The target is a bacterial SRPBCC domain-containing protein.

Target sequence: MKKMEVEILINANQEKVWDSVVNPEKYKAWTKVFHEGSYFEGNWKQGEKILFLAISEEGKKEGMVSEIAESRYPEYISIRHLGMISDGIEDTSSDEVRKWAPSYENYTFIREGKDQTKFKMDMNIDEEYYDMFMEIWPKALKLLKEVSEK

Starting minibinder sequence: NDDDDDDDASIRRIVELMAIYARNAPGLAALMSALDNLSDEEIEQIIEEAKDYDGDIYDVLADVVEDHLEKRRRRRRRR

Every structure and every effect on binding described here is a computed prediction, not a measurement.

## Design 1

Q: Is the minibinder with E16D and A34R a stronger binder?

A: Yes, it is predicted to be stronger. In helix 1, the shorter D16 leaves target S56 and hydrogen-bonds to target H35. It keeps a hydrogen bond to the backbone of target E57, whose like charge stays close. In helix 2, R34 forms a salt bridge with target E96, where alanine has no steady partner. Either new polar contact could explain the gain, and both edits are carried forward.

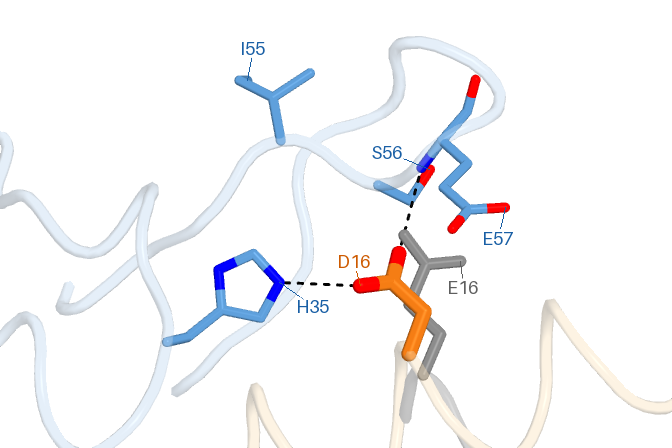
E16D beside target H35, I55, S56 and E57, with the old side chain gray, the new one orange and target residues blue. Only one of the repeated predictions is pictured each time, with dashes for its possible hydrogen bonds; some don't hold up in repeat predictions, and the text doesn't count them.

## Design 2

Q: Where does P26A with M32I belong: stronger binder, weaker binder, or no change?

A: Weaker binder, as modelled against the best design so far. Binder position 26 still touches target W100, and position 32 still touches target Y129, although binder R23 loses contact with target W137. The new shapes may fit these aromatic rings less well, but neither edit can be blamed individually. Both are dropped.

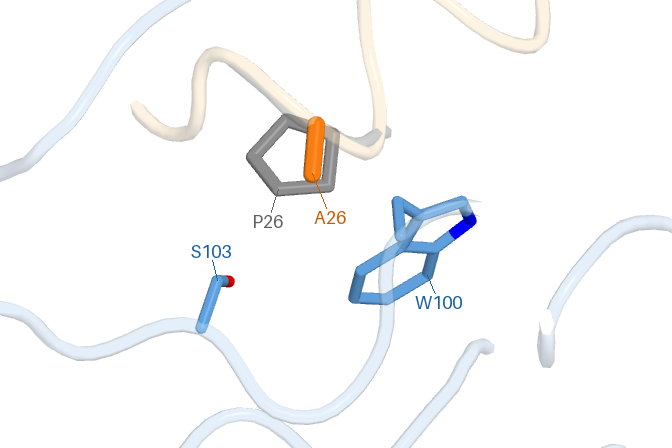
P26A with target W100 and S103.

## Design 3

Q: Does Y21H help or hurt?

A: Neither, by prediction. Binder Y21 lies against target G63, M64 and M84 and hydrogen-bonds to target E62 and the I85 backbone. The smaller histidine keeps only G63, so the contacts do not explain the unchanged outcome. Y21 stays.

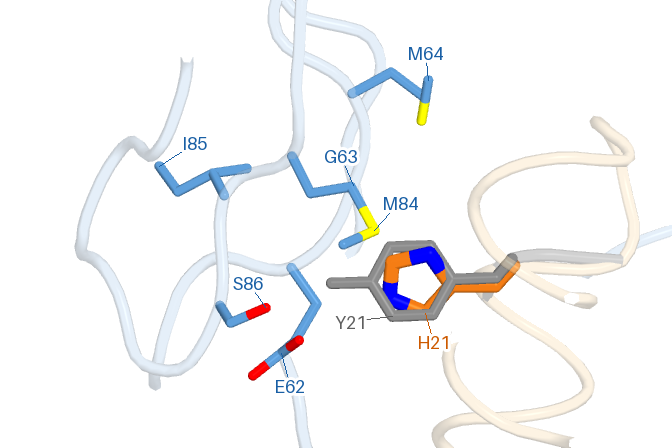
Y21H among target E62, G63, M64, M84, I85 and S86.

## Design 4

Q: Will the target be bound less tightly after D16T, R23L and N24R?

A: Yes, far less tightly in the model. Binder L23 cannot make arginine's salt bridge to target E105 or its hydrogen bonds to target Y27 and Y107. From the adjoining binder loop, R24 takes over E105 and Y27, but not Y107. Binder T16 touches target H35 without aspartate's hydrogen bonds. Lost polar pairing is a plausible cause, as is crowding by R24, and none of the edits is kept.

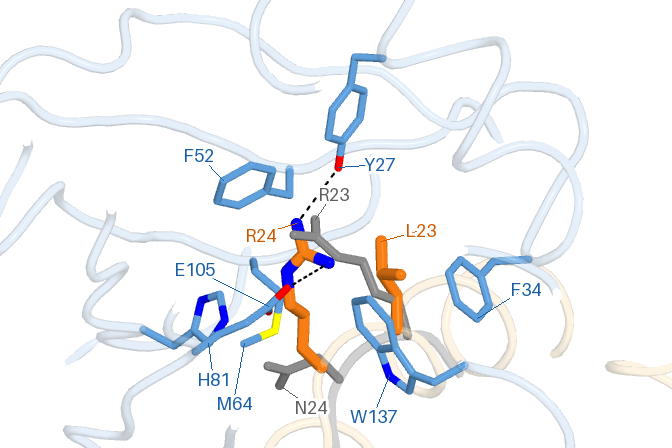
R23L and N24R with target Y27, F34, F52, M64, H81, E105 and W137.

## Design 5

Q: Does A22V cost us anything in binding to the target?

A: Yes, predicted binding drops. Binder A22, in helix 1, only grazes target F34, M132 and F133, while valine presses against F34 and M132. The hydrophobic chemistry matches, so the likely problem is too little room for a branched side chain. A22 stays.

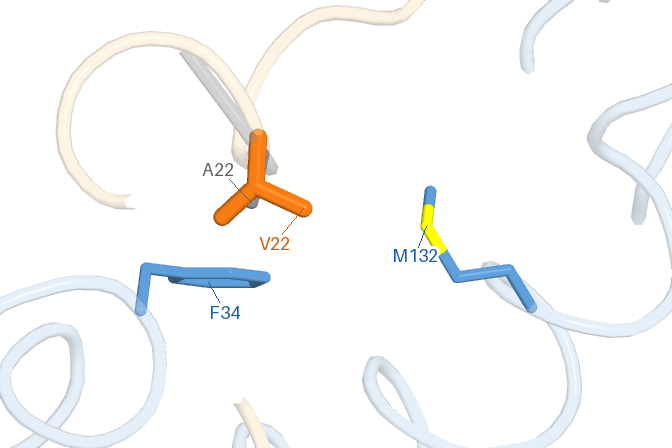
A22V next to target F34 and M132.

## Design 6

Q: Is the variant with D16Y, I57V and V64T a stronger binder?

A: No, it is expected to be much weaker. Binder Y16 spreads over target H35, A54, I55, S56 and E62, trading aspartate's hydrogen bonds for new ones to the target backbone. Nearby, binder R13 switches its salt bridge from target E58 to E62. In helix 4, V57 and T64 keep their partners but offer them less hydrophobic surface. The loss could arise in either helix, and all three edits are discarded.

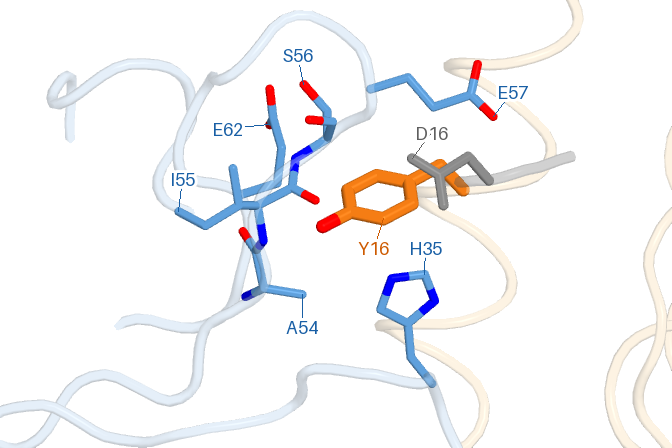
D16Y with target H35, A54, I55, S56, E57 and E62.

## Design 7

Q: Which bin fits A25F, P26V and L28Y together: stronger binder, weaker binder, or no change?

A: Weaker binder, by prediction. All three sit in helix 2. F25 adds target M1, D126 and Y129 to alanine's contacts, while V26 and Y28 keep the same partners. Elsewhere, binder R23 loses target W137 and binder V64 loses target Y129, suggesting that the added bulk shifts how the binder sits. The edits are not kept.

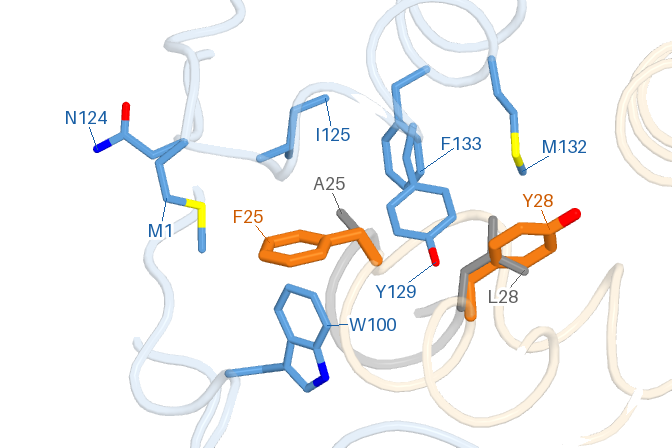
A25F and L28Y among target M1, W100, N124, I125, Y129, M132 and F133.

## Design 8

Q: Does A22D combined with M32I help or hurt?

A: It hurts predicted binding badly. The binder cannot be placed reliably on the target, so there are no new contacts to interpret. A charge beside target F34, M132 and F133 is a reasonable suspect, but this design alone cannot separate it from M32I, at the position facing target Y129. Neither edit is kept.

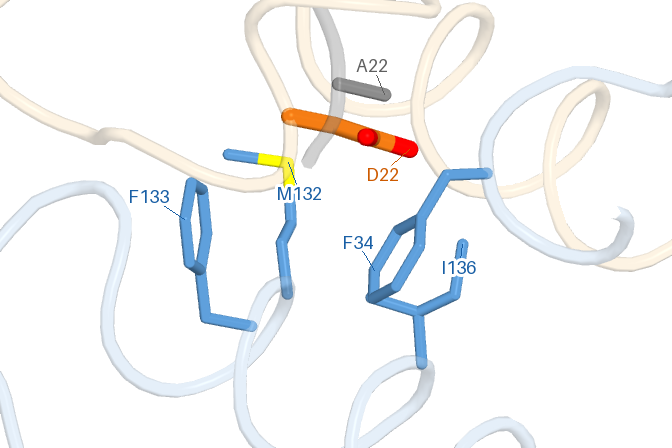
A22D with target F34, M132, F133 and I136.

## Design 9

Q: Will the target be bound less tightly after A22D alone?

A: Yes, far less tightly by prediction, again with no dependable bound structure. A22D is therefore enough to cause a large loss without M32I. A carboxylate in this hydrophobic spot would probably have to shed its water with no polar partner to compensate. A22 stays.

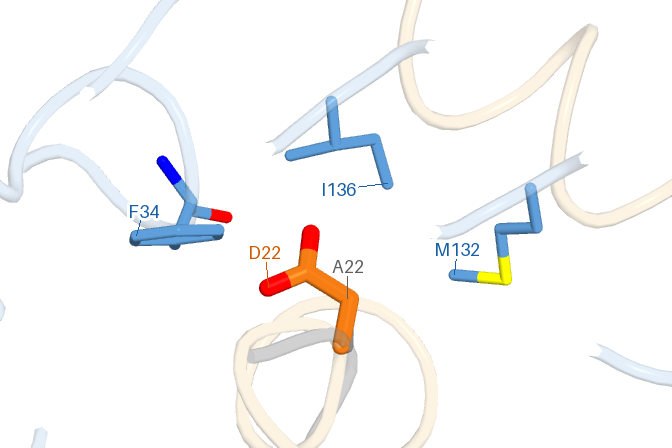
A22D beside target F34, M132 and I136.

## Design 10

Q: Does V60L cost us any binding?

A: No, it gains predicted binding. In helix 4, L60 keeps valine's contacts with target M132 and E135 and also reaches I136 on the same target helix. The longer hydrophobic side chain appears to fill space between the two helices. V60L joins E16D and A34R in the best design so far.

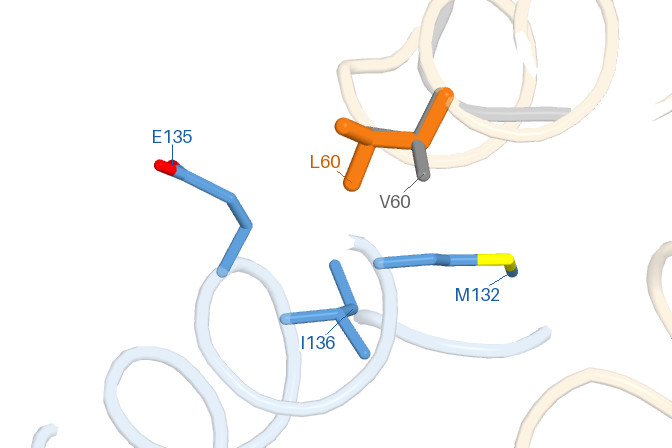
V60L against target M132, E135 and I136.

## Design 11

Q: Is the A22I variant a stronger binder?

A: No, it is modelled as a far weaker one. Like valine, isoleucine contacts target F34 and M132. Meanwhile, binder R23 loses a backbone hydrogen bond with target W137, and binder L61 comes off target M132. The penalty is greater than with valine, consistent with a larger side chain wedging the surfaces apart. A22 stays.

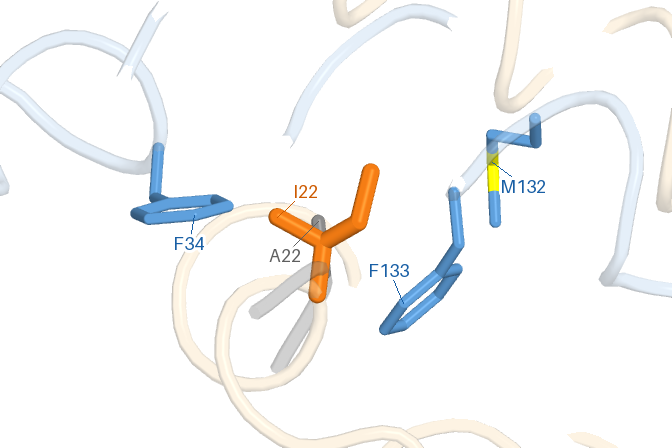
A22I with target F34, M132 and F133.

## Design 12

Q: Where does S33A belong: stronger binder, weaker binder, or no change?

A: No change is predicted. Neither serine nor alanine at this helix 2 position makes a lasting contact with the target. A hydrogen bond appears between binder H68 and target E128 without evident benefit, and the edit is not carried forward.

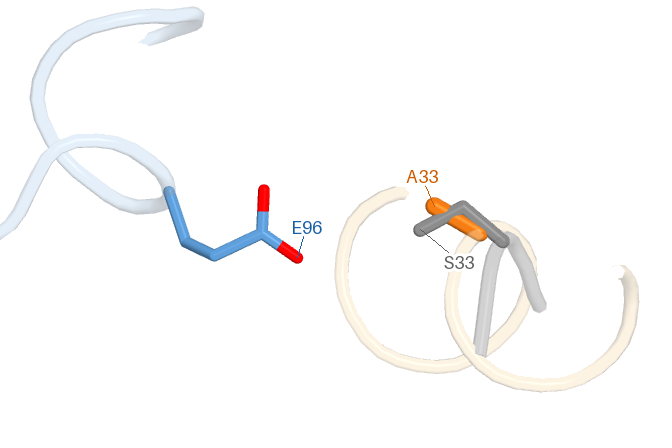
S33A with target E96.

## Design 13

Q: Does I20S help or hurt?

A: It hurts, according to the prediction. Binder I20, in helix 1, nestles against target H35, A54 and E62. Serine hydrogen-bonds to H35 and still touches E62 but loses A54, and binder D16 stops packing against target E57. The new hydrogen bond apparently cannot repay the lost nonpolar packing. I20 stays.

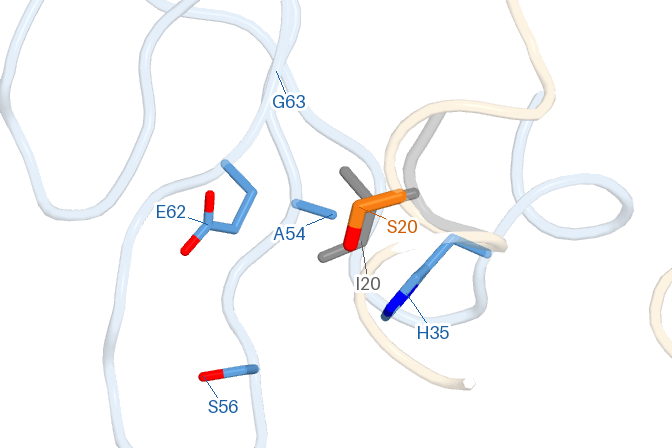
I20S among target H35, A54, S56, E62 and G63.

## Design 14

Q: Will the target be bound less tightly after Y21H, A29R and D59R?

A: No, about equally tightly in the model. Binder H21 keeps target E62 and G63 but loses M84 and the backbone hydrogen bonds. Binder R29 swaps packing against target Y129 for a salt bridge with target D126. Binder R59 pairs with target E135 but also sits near the positive target K139. Gains and losses may cancel, or each may matter little. None of the edits is kept.

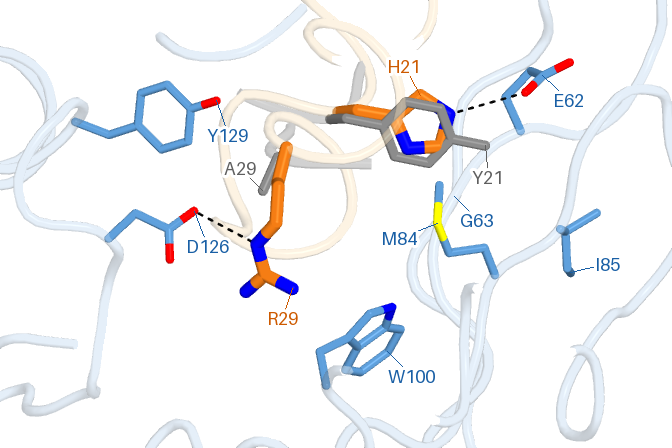
Y21H and A29R with target E62, G63, M84, I85, W100, D126 and Y129.

## Design 15

Q: Do M18L, A25P and P26G cost us anything in binding?

A: No, computed binding improves. At the start of helix 2, P25 keeps target I125 and F133 and adds M123, while G26 only brushes target W100. Binder position 18 has no steady target contact before or after. Binder I57 gains target F34, and binder R23 loses its backbone hydrogen bond with target W137. Proline suits a helix's first turn and may fit this hydrophobic patch well, but the credit cannot be divided. All three edits are carried forward.

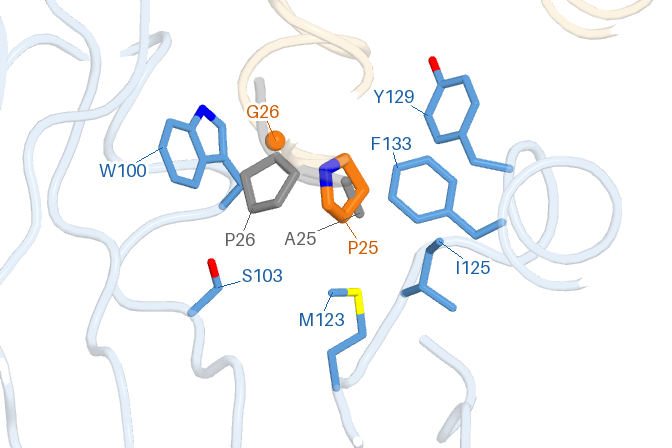
A25P and P26G with target W100, S103, M123, I125, Y129 and F133.

## Design 16

Q: Is the variant with Y21H and R23G a stronger binder?

A: No, it is predicted to be weaker. Binder H21 loses tyrosine's hydrogen bonds. Binder G23 gives up those to target Y27 and Y107, along with the salt bridge to target E105 and most contact with target F34. Since Y21H alone is neutral in an earlier design, R23G is the likelier cause, and glycine may also loosen helix 1. Both edits are dropped.

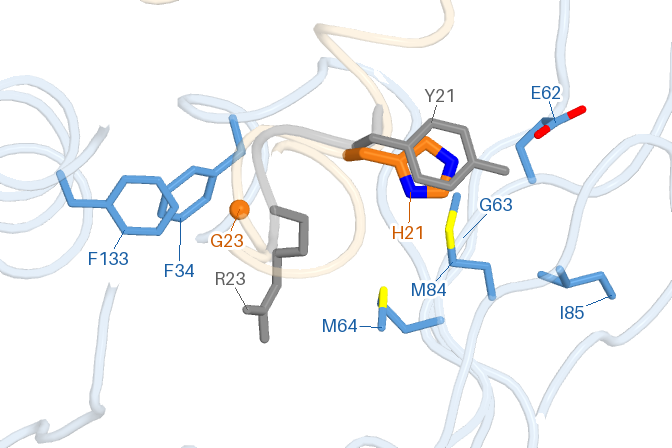
Y21H and R23G with target F34, E62, G63, M64, M84, I85 and F133.

## Design 17

Q: Which bin fits R23Q: stronger binder, weaker binder, or no change?

A: No change in predicted binding. Binder Q23 still hydrogen-bonds to target Y27 and rests against target F34, but loses the links to target E105 and Y107. The salt bridge thus seems dispensable when a long polar side chain keeps the remaining contacts. With no gain, R23 stays.

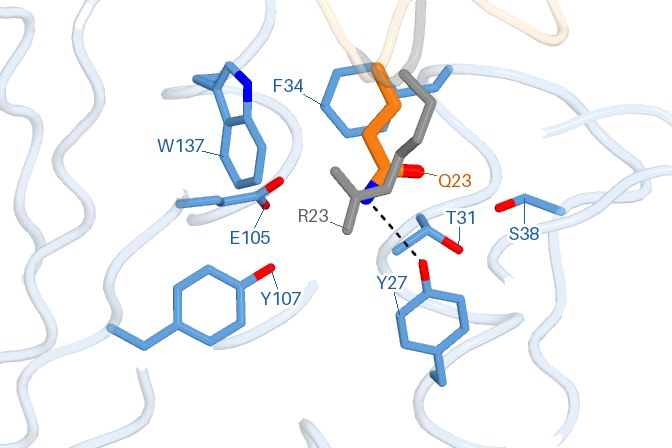
R23Q among target Y27, T31, F34, S38, E105, Y107 and W137.

## Design 18

Q: Does V64H help or hurt?

A: Neither, as modelled. In helix 4, H64 preserves valine's contacts with target Y129 and M132 and adds target E128. There seems to be room for a ring here, but no reward for it. V64 stays.

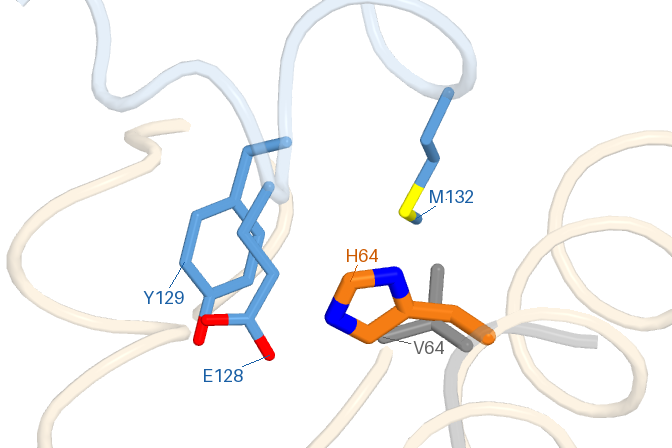
V64H beside target E128, Y129 and M132.

## Design 19

Q: Will the target be bound less tightly after A30I, L61K and V64K?

A: Yes, much less tightly by prediction. Binder I30 adds target V97 and W100 to its contacts with M84 and E96. Both lysines lie against target M132 without a salt bridge, although binder K64 hydrogen-bonds to the backbone of target E128. Binder Y21 also loses target E62. Charge on a hydrophobic patch or crowding at position 30 could be responsible, and the edits are discarded.

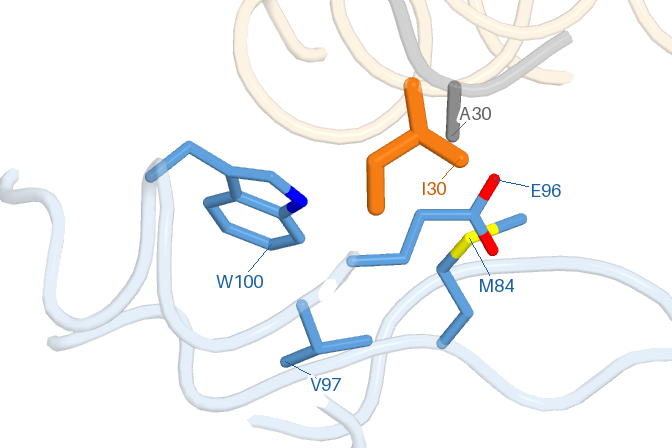
A30I with target M84, E96, V97 and W100.

## What the predictions favor

The best design overall carries E16D, M18L, A25P, P26G, A34R and V60L. It is predicted to bind far better than the starting design, and its interface is modelled with confidence.

Final sequence: NDDDDDDDASIRRIVDLLAIYARNPGGLAALMSRLDNLSDEEIEQIIEEAKDYDGDIYDLLADVVEDHLEKRRRRRRRR

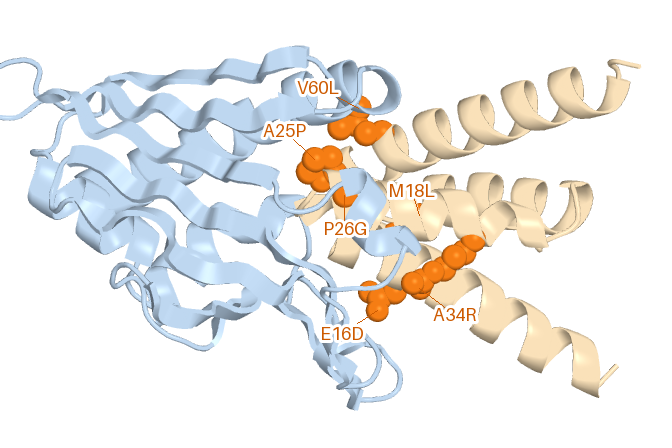
The whole final complex, with the target pale blue, the binder pale orange and the side chains that differ from the start as orange spheres.

The predictions favor closely fitted hydrophobic side chains over the target surface formed by M123, I125, Y129, M132, F133 and I136. Binder P25, L28, M32, I57, L60, L61 and V64 cover it, with leucine at 60 the only improvement shown in isolation. In helix 1, position 20 does better with isoleucine's nonpolar bulk than with serine, and position 22 does best as a small, uncharged alanine.

Among polar contacts, the favored design pairs binder D16 with target H35, binder R34 with target E96, and binder N24 with target H81, though none is tested alone. Binder position 23 appears to want a long polar side chain, arginine or glutamine, that reaches target Y27 and F34. Binder positions 21 and 64 tolerate histidine, and 33 tolerates alanine.

The predictions argue most clearly against bulk or negative charge at binder position 22 and a small polar residue at 20. Less certainly, because the edits come in groups, they disfavor removing the polar side chain at 23, putting aromatic rings at 16, 25 and 28, and placing lysines against target M132. For this target, added contacts seem to help only where there is room for them.